The target is the UPF0102 protein DRJ61_00165 from Acidobacteriota: MKRRSFGRFGEWAALLWLLIRGYRLRHRNWRGPSGELDLVMSRRGEIVFVEVKARSSGDFGGALGAVNRSKQAALARTASAYLSRFTLWDRPCRFDVIAIERTGRGPGFRVTHQTNAFQPDLGRRM

The starting design is a minibinder of 75 residues: MSRGEIERRLREQEERARPLQEEAERAEERFIEAAFSGDAGEEELEELEEEARRLLAIYAEPAEAAERYRELLAQ

Backbone model:
């Protein structure tokens, strides 16, 4: 599989994985003033911002690596813009990470869904 | 509708949804496995994804009905 094709695969696979497990899609690749949200989902009234990490090879510090503080801050600012744009500040929300990676040689893979992976400080809507 | 009837209908939808969810999960696994193998062509990957989406749509009907009954019971 070409690397470009695998990049599109990763986000679609994560979306399907979540949909089958009771999440509903609100937006894909939503661009705010401060960055982009990979997947915005909802489940049982909660808004879930999902960062997708997928690697076809070379998993040194790869898909399972933590989202660093700078990225967390950017996601928090973008999520805040999302909540303001759609009038959702009264809804509970959380940040999840889905990692999809090969488990070794061959076709094996692992999906790791880390719920509430980090808890950034969200500003209040403006 | 009585609370007992709502509970009975909820159980019916949960029983319908469970095997459909399992089937959709297996279809997704086939799609992911094919993509990671590197052996599947683009057409095969599209077919596997479409099958997973089709099964998801079938699963979604009883799953959504069950959620509506749960909401009624929570009043």
């Amino acid at each position: 599989m070409k690397r470009r094709s695998f990049g599109r695969f990763g986000e679609w696979a994560a979306l399907l994985w979540l949909l089958i497990r009771g999440y509903r899609l609100r937006h894909r690749n939503w661009r705010g003033p401060s960055g982009e949200l990979d997947l915005v989902m909802s489940r049982r009234g909660e808004i879930v911002f999902v960062e997708v990490k997928a690697r076809s090879s070379g998993d040194f510090g790869g898909a399972l690596g933590a989202v660093n503080r700078s990225k967390q801050a950017a996601l928090a600012r973008t999520a805040s813009a999302y909540l303001s744009r759609f009038t959702l500040w009264d809804r509970p929300c959380r940040f999840d990470v889905i990692a999809i990676e090969r488990t070794g040689r061959g076709p094996g893979f692992r999906v790791t869904h880390q719920t509430n992976a980090f808890q950034p400080d969200l500003g209040r809507r403006m | 509708m009585s609370r007992g009837e709502i509970e009975r209908r909820l159980r019916e939808q949960e029983e319908r949804a469970r095997p459909l969810q399992e089937e959709a999960e297996r279809a997704e696994e086939r799609f992911i496995e094919a993509a990671f193998s590197g052996d599947a062509g683009e057409e095969e990957l599209e077919e596997l994804e479409e099958e997973a989406r089709r099964l998801l749509a079938i699963y979604a009907e009883p799953a959504e009905a069950a959620e509506r009954y749960r909401e009624l019971l929570a009043q």

The site centres on a target helix that exposes F6, F9, W12, A13, L16, W17, L19 and I20, a largely hydrophobic stripe with the charged R21 at one end. Beside it lies a patch of strand and loop that includes target I100, E101, R102, P107 and F109. The binder lays its first helix across this surface, with further contacts from its second helix. All structures and binding outcomes here come from computation, not measurement. Each candidate is built on the best design so far, called the baseline, and is compared with it.

If the binder is given E28F, it will likely bind the target worse. Binder E28, in the first helix, rests against target L16, W17 and I20, hydrogen bonds to the W17 backbone and forms a salt bridge with R21. Phenylalanine can make neither polar interaction, and its rigid ring may be too bulky for the space. That is an inference, since the candidate has no reliable modelled pose.

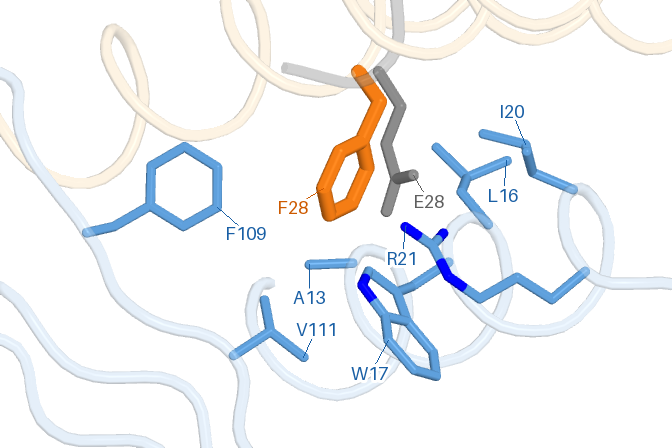
Binder edit E28F, with the old side chain in gray, the new one in orange, and target residues including L16, W17, I20 and R21 in blue. These views use one predicted model apiece and draw its polar contacts as dashes; the text follows the consensus of the predictions, so the two can differ.

Our model suggests that F36W has little effect on recognition of the target. Near the end of the first helix, binder F36 touches both parts of the site: target F6 and F9 on one side, and I100, E101, R102 and F109 on the other. Tryptophan plausibly offers a similar aromatic surface, although its placement is uncertain. The baseline keeps F36.

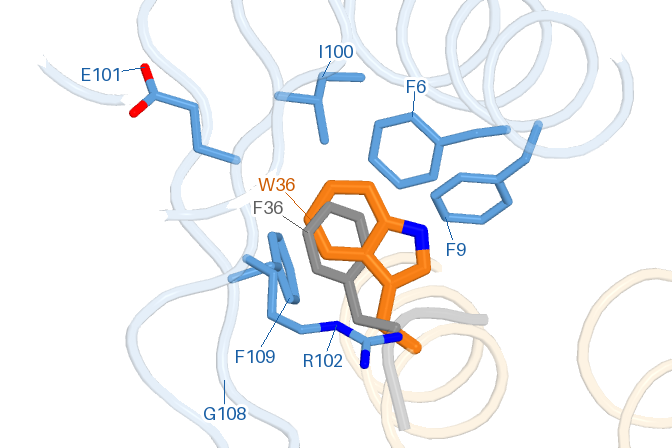
F36W among target F6, F9, I100, E101, R102 and F109.

By the model's reckoning, the candidate with F31L and E49S is a weaker binder than the baseline. Binder F31 lies against target F9 and L16, while E49, in the second helix, only grazes target W12. Losing the aromatic ring looks the likelier cause, but the edits come together and yield no dependable structure. Neither is kept.

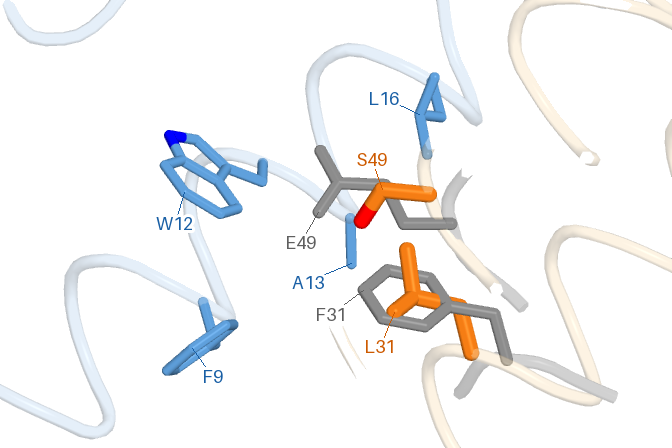
F31L and E49S beside target F9, W12, A13 and L16.

Given E33Y and L56K, the binder will likely bind the target worse. Binder E33 meets target P107 and F109, and binder L56 covers target L19 and I20. Lysine would bring a charge to that nonpolar pair, which is usually costly. However, the model cannot place this candidate with confidence, and the tyrosine may share the blame. Both edits are dropped.

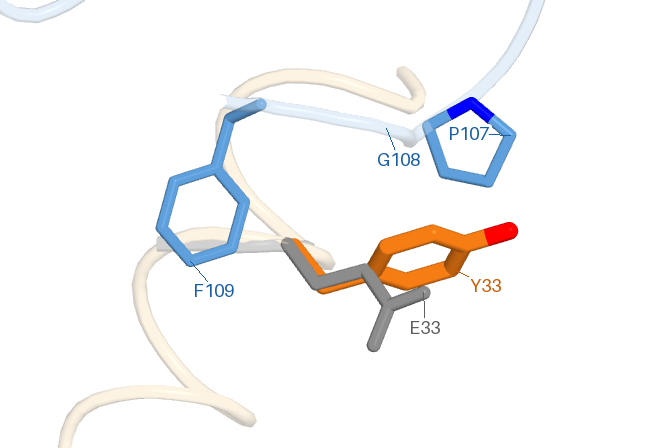
E33Y, laid onto the earlier design's pose, near target P107, G108 and F109.

Our model suggests that A35M greatly enhances recognition of the target. Binder A35, in the first helix, reaches only target F9, whereas methionine reaches both F6 and F9. Its long, flexible, sulfur-containing side chain suits aromatic rings and probably fills space that alanine leaves empty. The neighbours adjust too: binder F31 gains target A13, binder E42 gains target F9 and a hydrogen bond to S5, and binder F36 gives up F9. This candidate becomes the baseline.

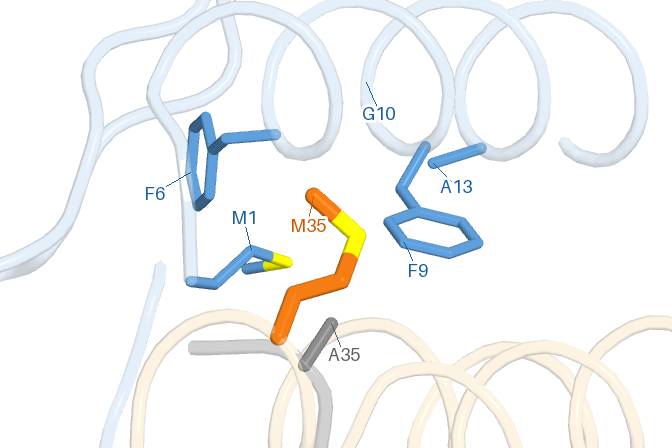
A35M with target M1, F6, F9, G10 and A13.

By the model's reckoning, the E64R variant is about as good a binder as the baseline. Binder E64, in the second helix, forms a salt bridge with target R24, which the new arginine merely brushes. Reversing the charge seems to cost little, perhaps because an ion pair at the rim competes with water and contributes little to begin with. E64 stays.

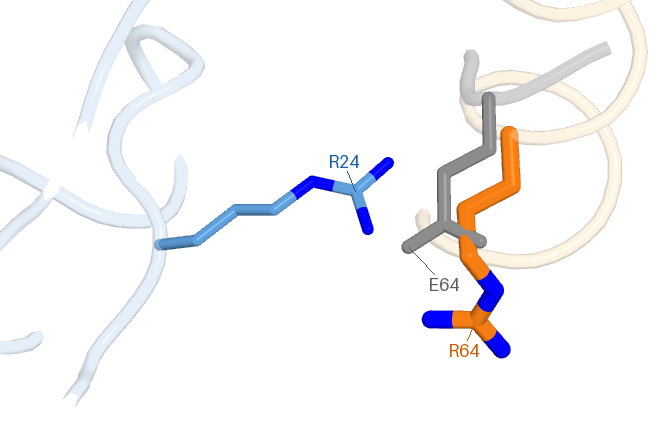
E64R next to target R24.

If the binder is given E28I, it will likely bind the target better. Isoleucine keeps the contacts with target L16 and I20 but gives up those with W17 and the salt bridge to R21. Elsewhere, binder L56 gains target L16 and binder A24 loses target I20. A likely reading is that the glutamate's polar bonds do not repay the cost of holding a charge among hydrophobic groups. Phenylalanine fares worse here, albeit on the earlier baseline, so size and shape appear to matter too. E28I joins A35M in the baseline.

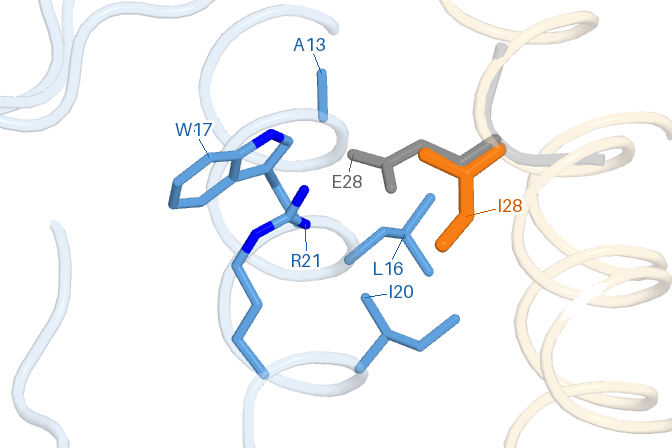
E28I facing target A13, L16, W17, I20 and R21.

Our model suggests that F36P severely hinders recognition of the target. In the baseline, the binder's ring contacts target F6, I100, E101, R102 and F109. Proline is too short to span that surface and lacks the backbone NH that a helix uses for hydrogen bonding. Either could explain the result, and no trustworthy pose is available to distinguish them. The edit is discarded.

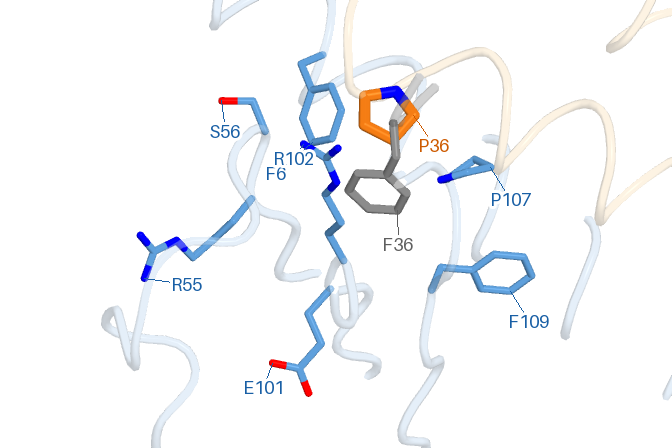
F36P, laid onto the earlier design's pose, with target F6, E101, R102, P107 and F109.

By the model's reckoning, the candidate with F31K and E42L is a far weaker binder than the baseline. Binder F31 now nestles among target F9, W12, A13 and L16, all of which lysine hardly reaches. In the second helix, leucine at 42 keeps contact with target F9 but forfeits the glutamate's hydrogen bond to S5 and salt bridge to R8. Central packing and polar contacts are lost together, so their effects cannot be separated. The baseline stands.

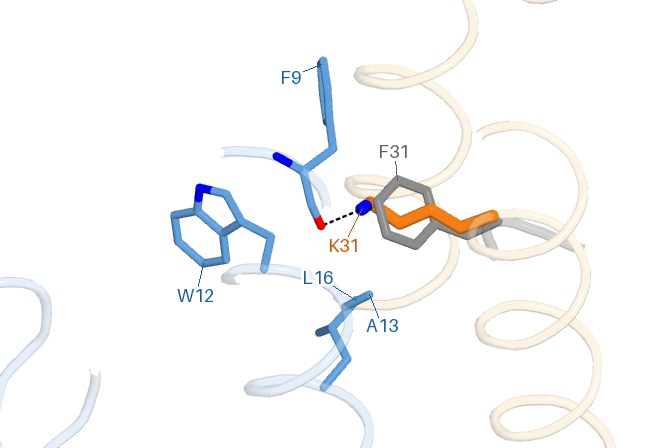
F31K opposite target F9, W12, A13 and L16.

With F31A alone, the binder will likely bind the target far worse. Alanine retains only target W12, losing F9, A13 and L16. Binder E42 and L45 also come away from target F9, and E42 loses its bond to target S5. New polar contacts from binder Q21 and E25 evidently do not compensate. The ring seems both to fill the space over the small target A13 and to help seat the second helix, and it is retained.

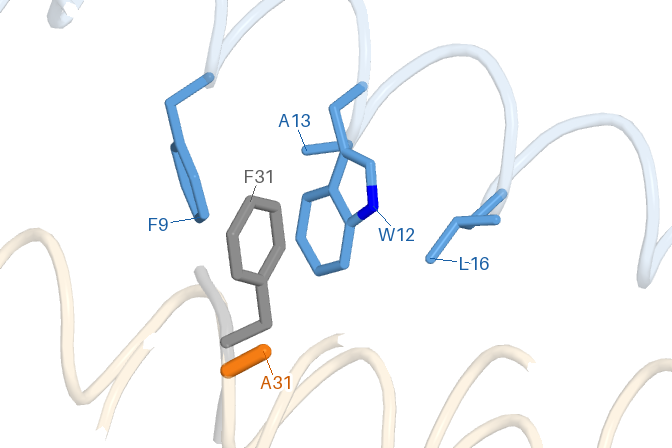
F31A with target F9, W12, A13 and L16.

Our model suggests that I32F together with F36A strongly hinders recognition of the target. Binder I32 sits between target A13 and F109, one helical turn from where binder F36 meets target F6 and the strand patch. Adding a ring at one position apparently cannot make up for removing it at the other, though the resulting arrangement is uncertain. Neither edit goes forward.

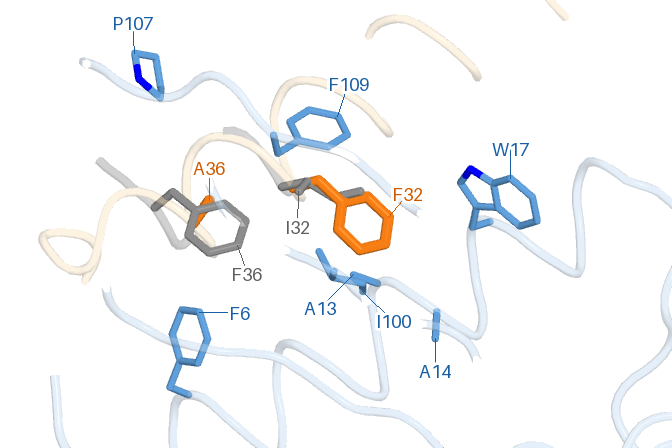
F36A and I32F, laid onto the earlier design's pose, near target F6, A13, I100 and F109.

By the model's reckoning, the single I32F variant is a weaker binder than the baseline. The ring keeps target A13 and F109 and adds V111, but binder Q21, E29 and F31 lose their packing with target I20, F109 and F9 respectively. An oversized side chain may be propping its neighbours off the surface, so a local gain becomes a net loss. The drop is smaller than with F36A included, which implies that F36A carries a cost of its own. I32 stays.

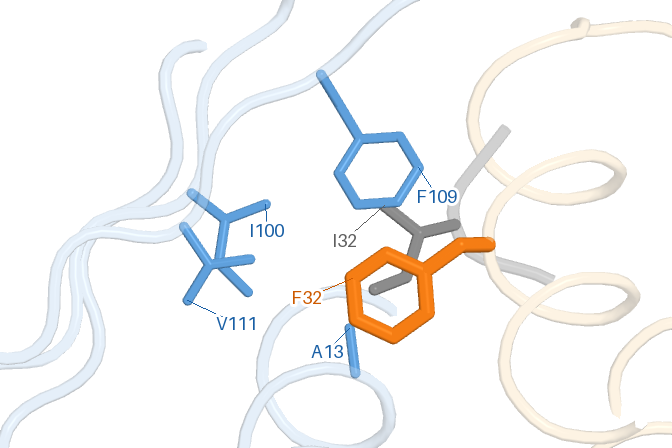
I32F among target A13, I100, F109 and V111.

If the binder is given E49W and R53W, it will likely bind the target much as before. Both positions are in the second helix. Binder W49 keeps the glutamate's contact with target W12, adds a hydrogen bond to its backbone and reaches L16. Binder W53 lies on target L15 and L19, where arginine only skims L16. These added contacts do not explain the unchanged outcome, and the edits are not adopted.

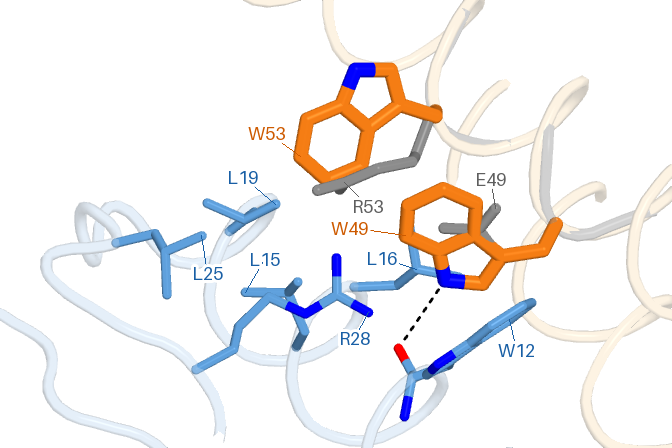
E49W and R53W alongside target W12, L15, L16 and L19.

Our model suggests that Y59W leaves recognition of the target about the same. Binder Y59, in the second helix, touches target I20, and tryptophan extends to L19 as well. This is the end of the hydrophobic stripe, where the extra surface may stay too exposed to help. The baseline keeps Y59.

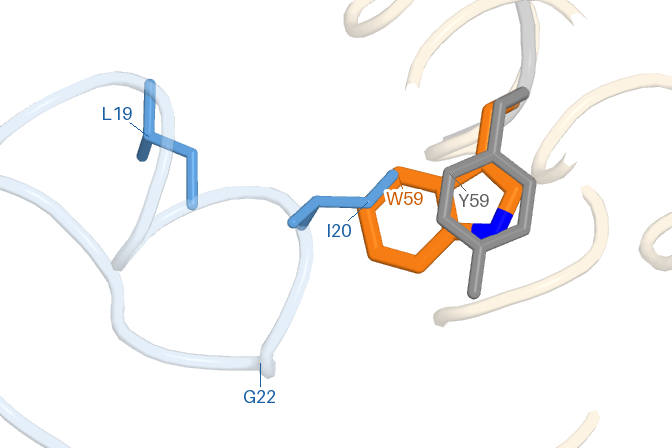
Y59W near target L19, I20 and G22.

By the model's reckoning, the candidate with E49L and L56V is a stronger binder than the baseline. Binder L49 contacts target F9 as well as W12, replacing a charge with a nonpolar group beside the two rings. Binder V56, though smaller than leucine, still meets target L16, L19 and I20.

The first helix shifts its contacts too. Binder Q21 trades packing on target I20 for a hydrogen bond to its backbone, binder E25 pairs with target R21, and binder I28 gains target W17, while binder F31 loses target W12 and L16. The binder may be settling into a better overall fit, but neither edit can be credited alone. Both enter the baseline.

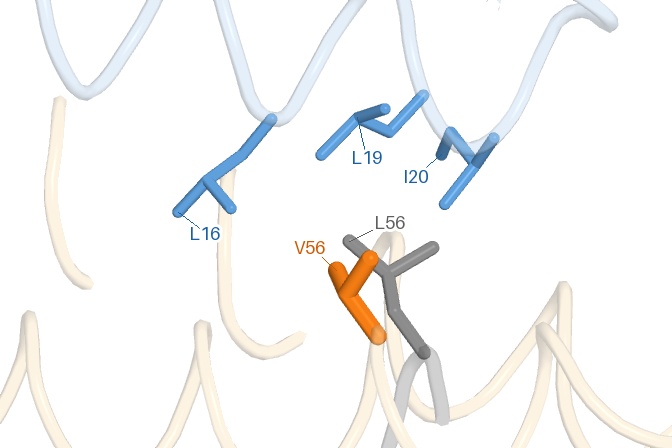
L56V against target L16, L19 and I20.

Given Y59F, the binder will likely bind the target about equally well. Both rings rest on target I20, so the tyrosine hydroxyl appears to add little. Y59 remains.

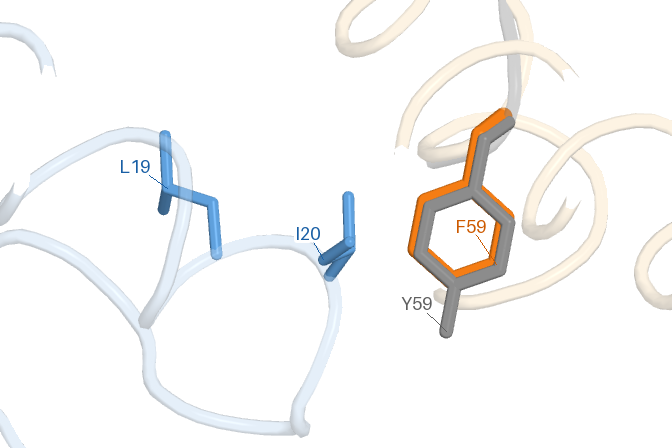
Y59F beside target L19 and I20.

Our model suggests that E42F makes little difference to recognition of the target. Binder E42 hydrogen bonds to target S5, whereas phenylalanine leans on target F9. A polar contact seems to be exchanged for a nonpolar one of similar worth, and the edit is not carried forward.

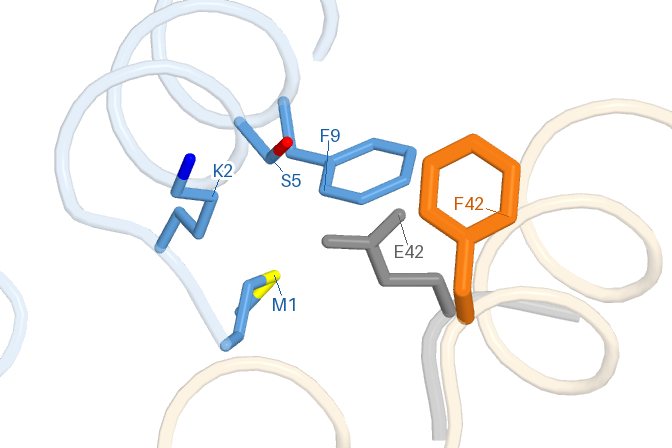
E42F with target M1, K2, S5 and F9.

The best design of the series carries E28I, A35M, E49L and L56V. Its interface is modelled with confidence, and it is predicted to bind far better than the start.

Its sequence is: MSRGEIERRLREQEERARPLQEEAERAIERFIEAMFSGDAGEEELEELLEEARRLVAIYAEPAEAAERYRELLAQ

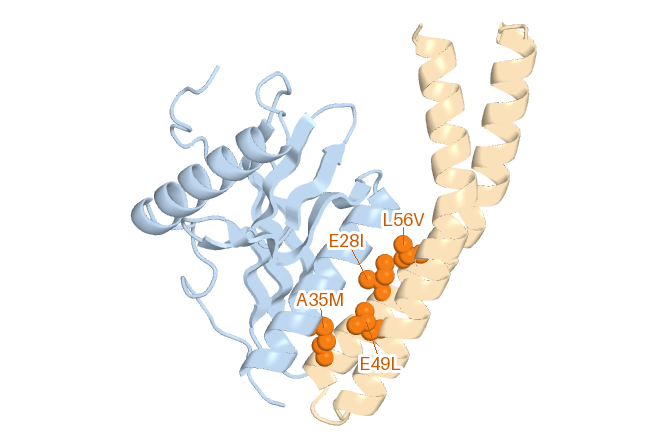
The whole final complex, with the target in pale blue, the binder in pale orange and the side chains that differ from the start as orange spheres.

The predictions favor a binder that covers this target's hydrophobic stripe and adjoining strand patch with nonpolar side chains of well-matched size. On the binder's first helix, that means phenylalanine at 31 over target F9 and A13, an aromatic ring at 36 between target F6 and the strands, and methionine at 35 against target F6 and F9. Binder positions 28 and 32 do best with isoleucine, facing target L16, W17 and I20 in the first case and A13 and F109 in the second.

On the second helix, the predictions favor leucine at 49 and valine at 56 as a pair, covering the stripe from target F9 to I20. Polar contacts to target S5, R8 and R21 flank this core, and the binder's outlying positions 42, 59 and 64 tolerate the alternatives tried without a predicted gain. The changes to avoid are shrinking the rings at 31 or 36, placing proline at 36, crowding 28 or 32 with phenylalanine and, on the less certain evidence of paired edits, bringing lysine onto the hydrophobic face at 31 or 56.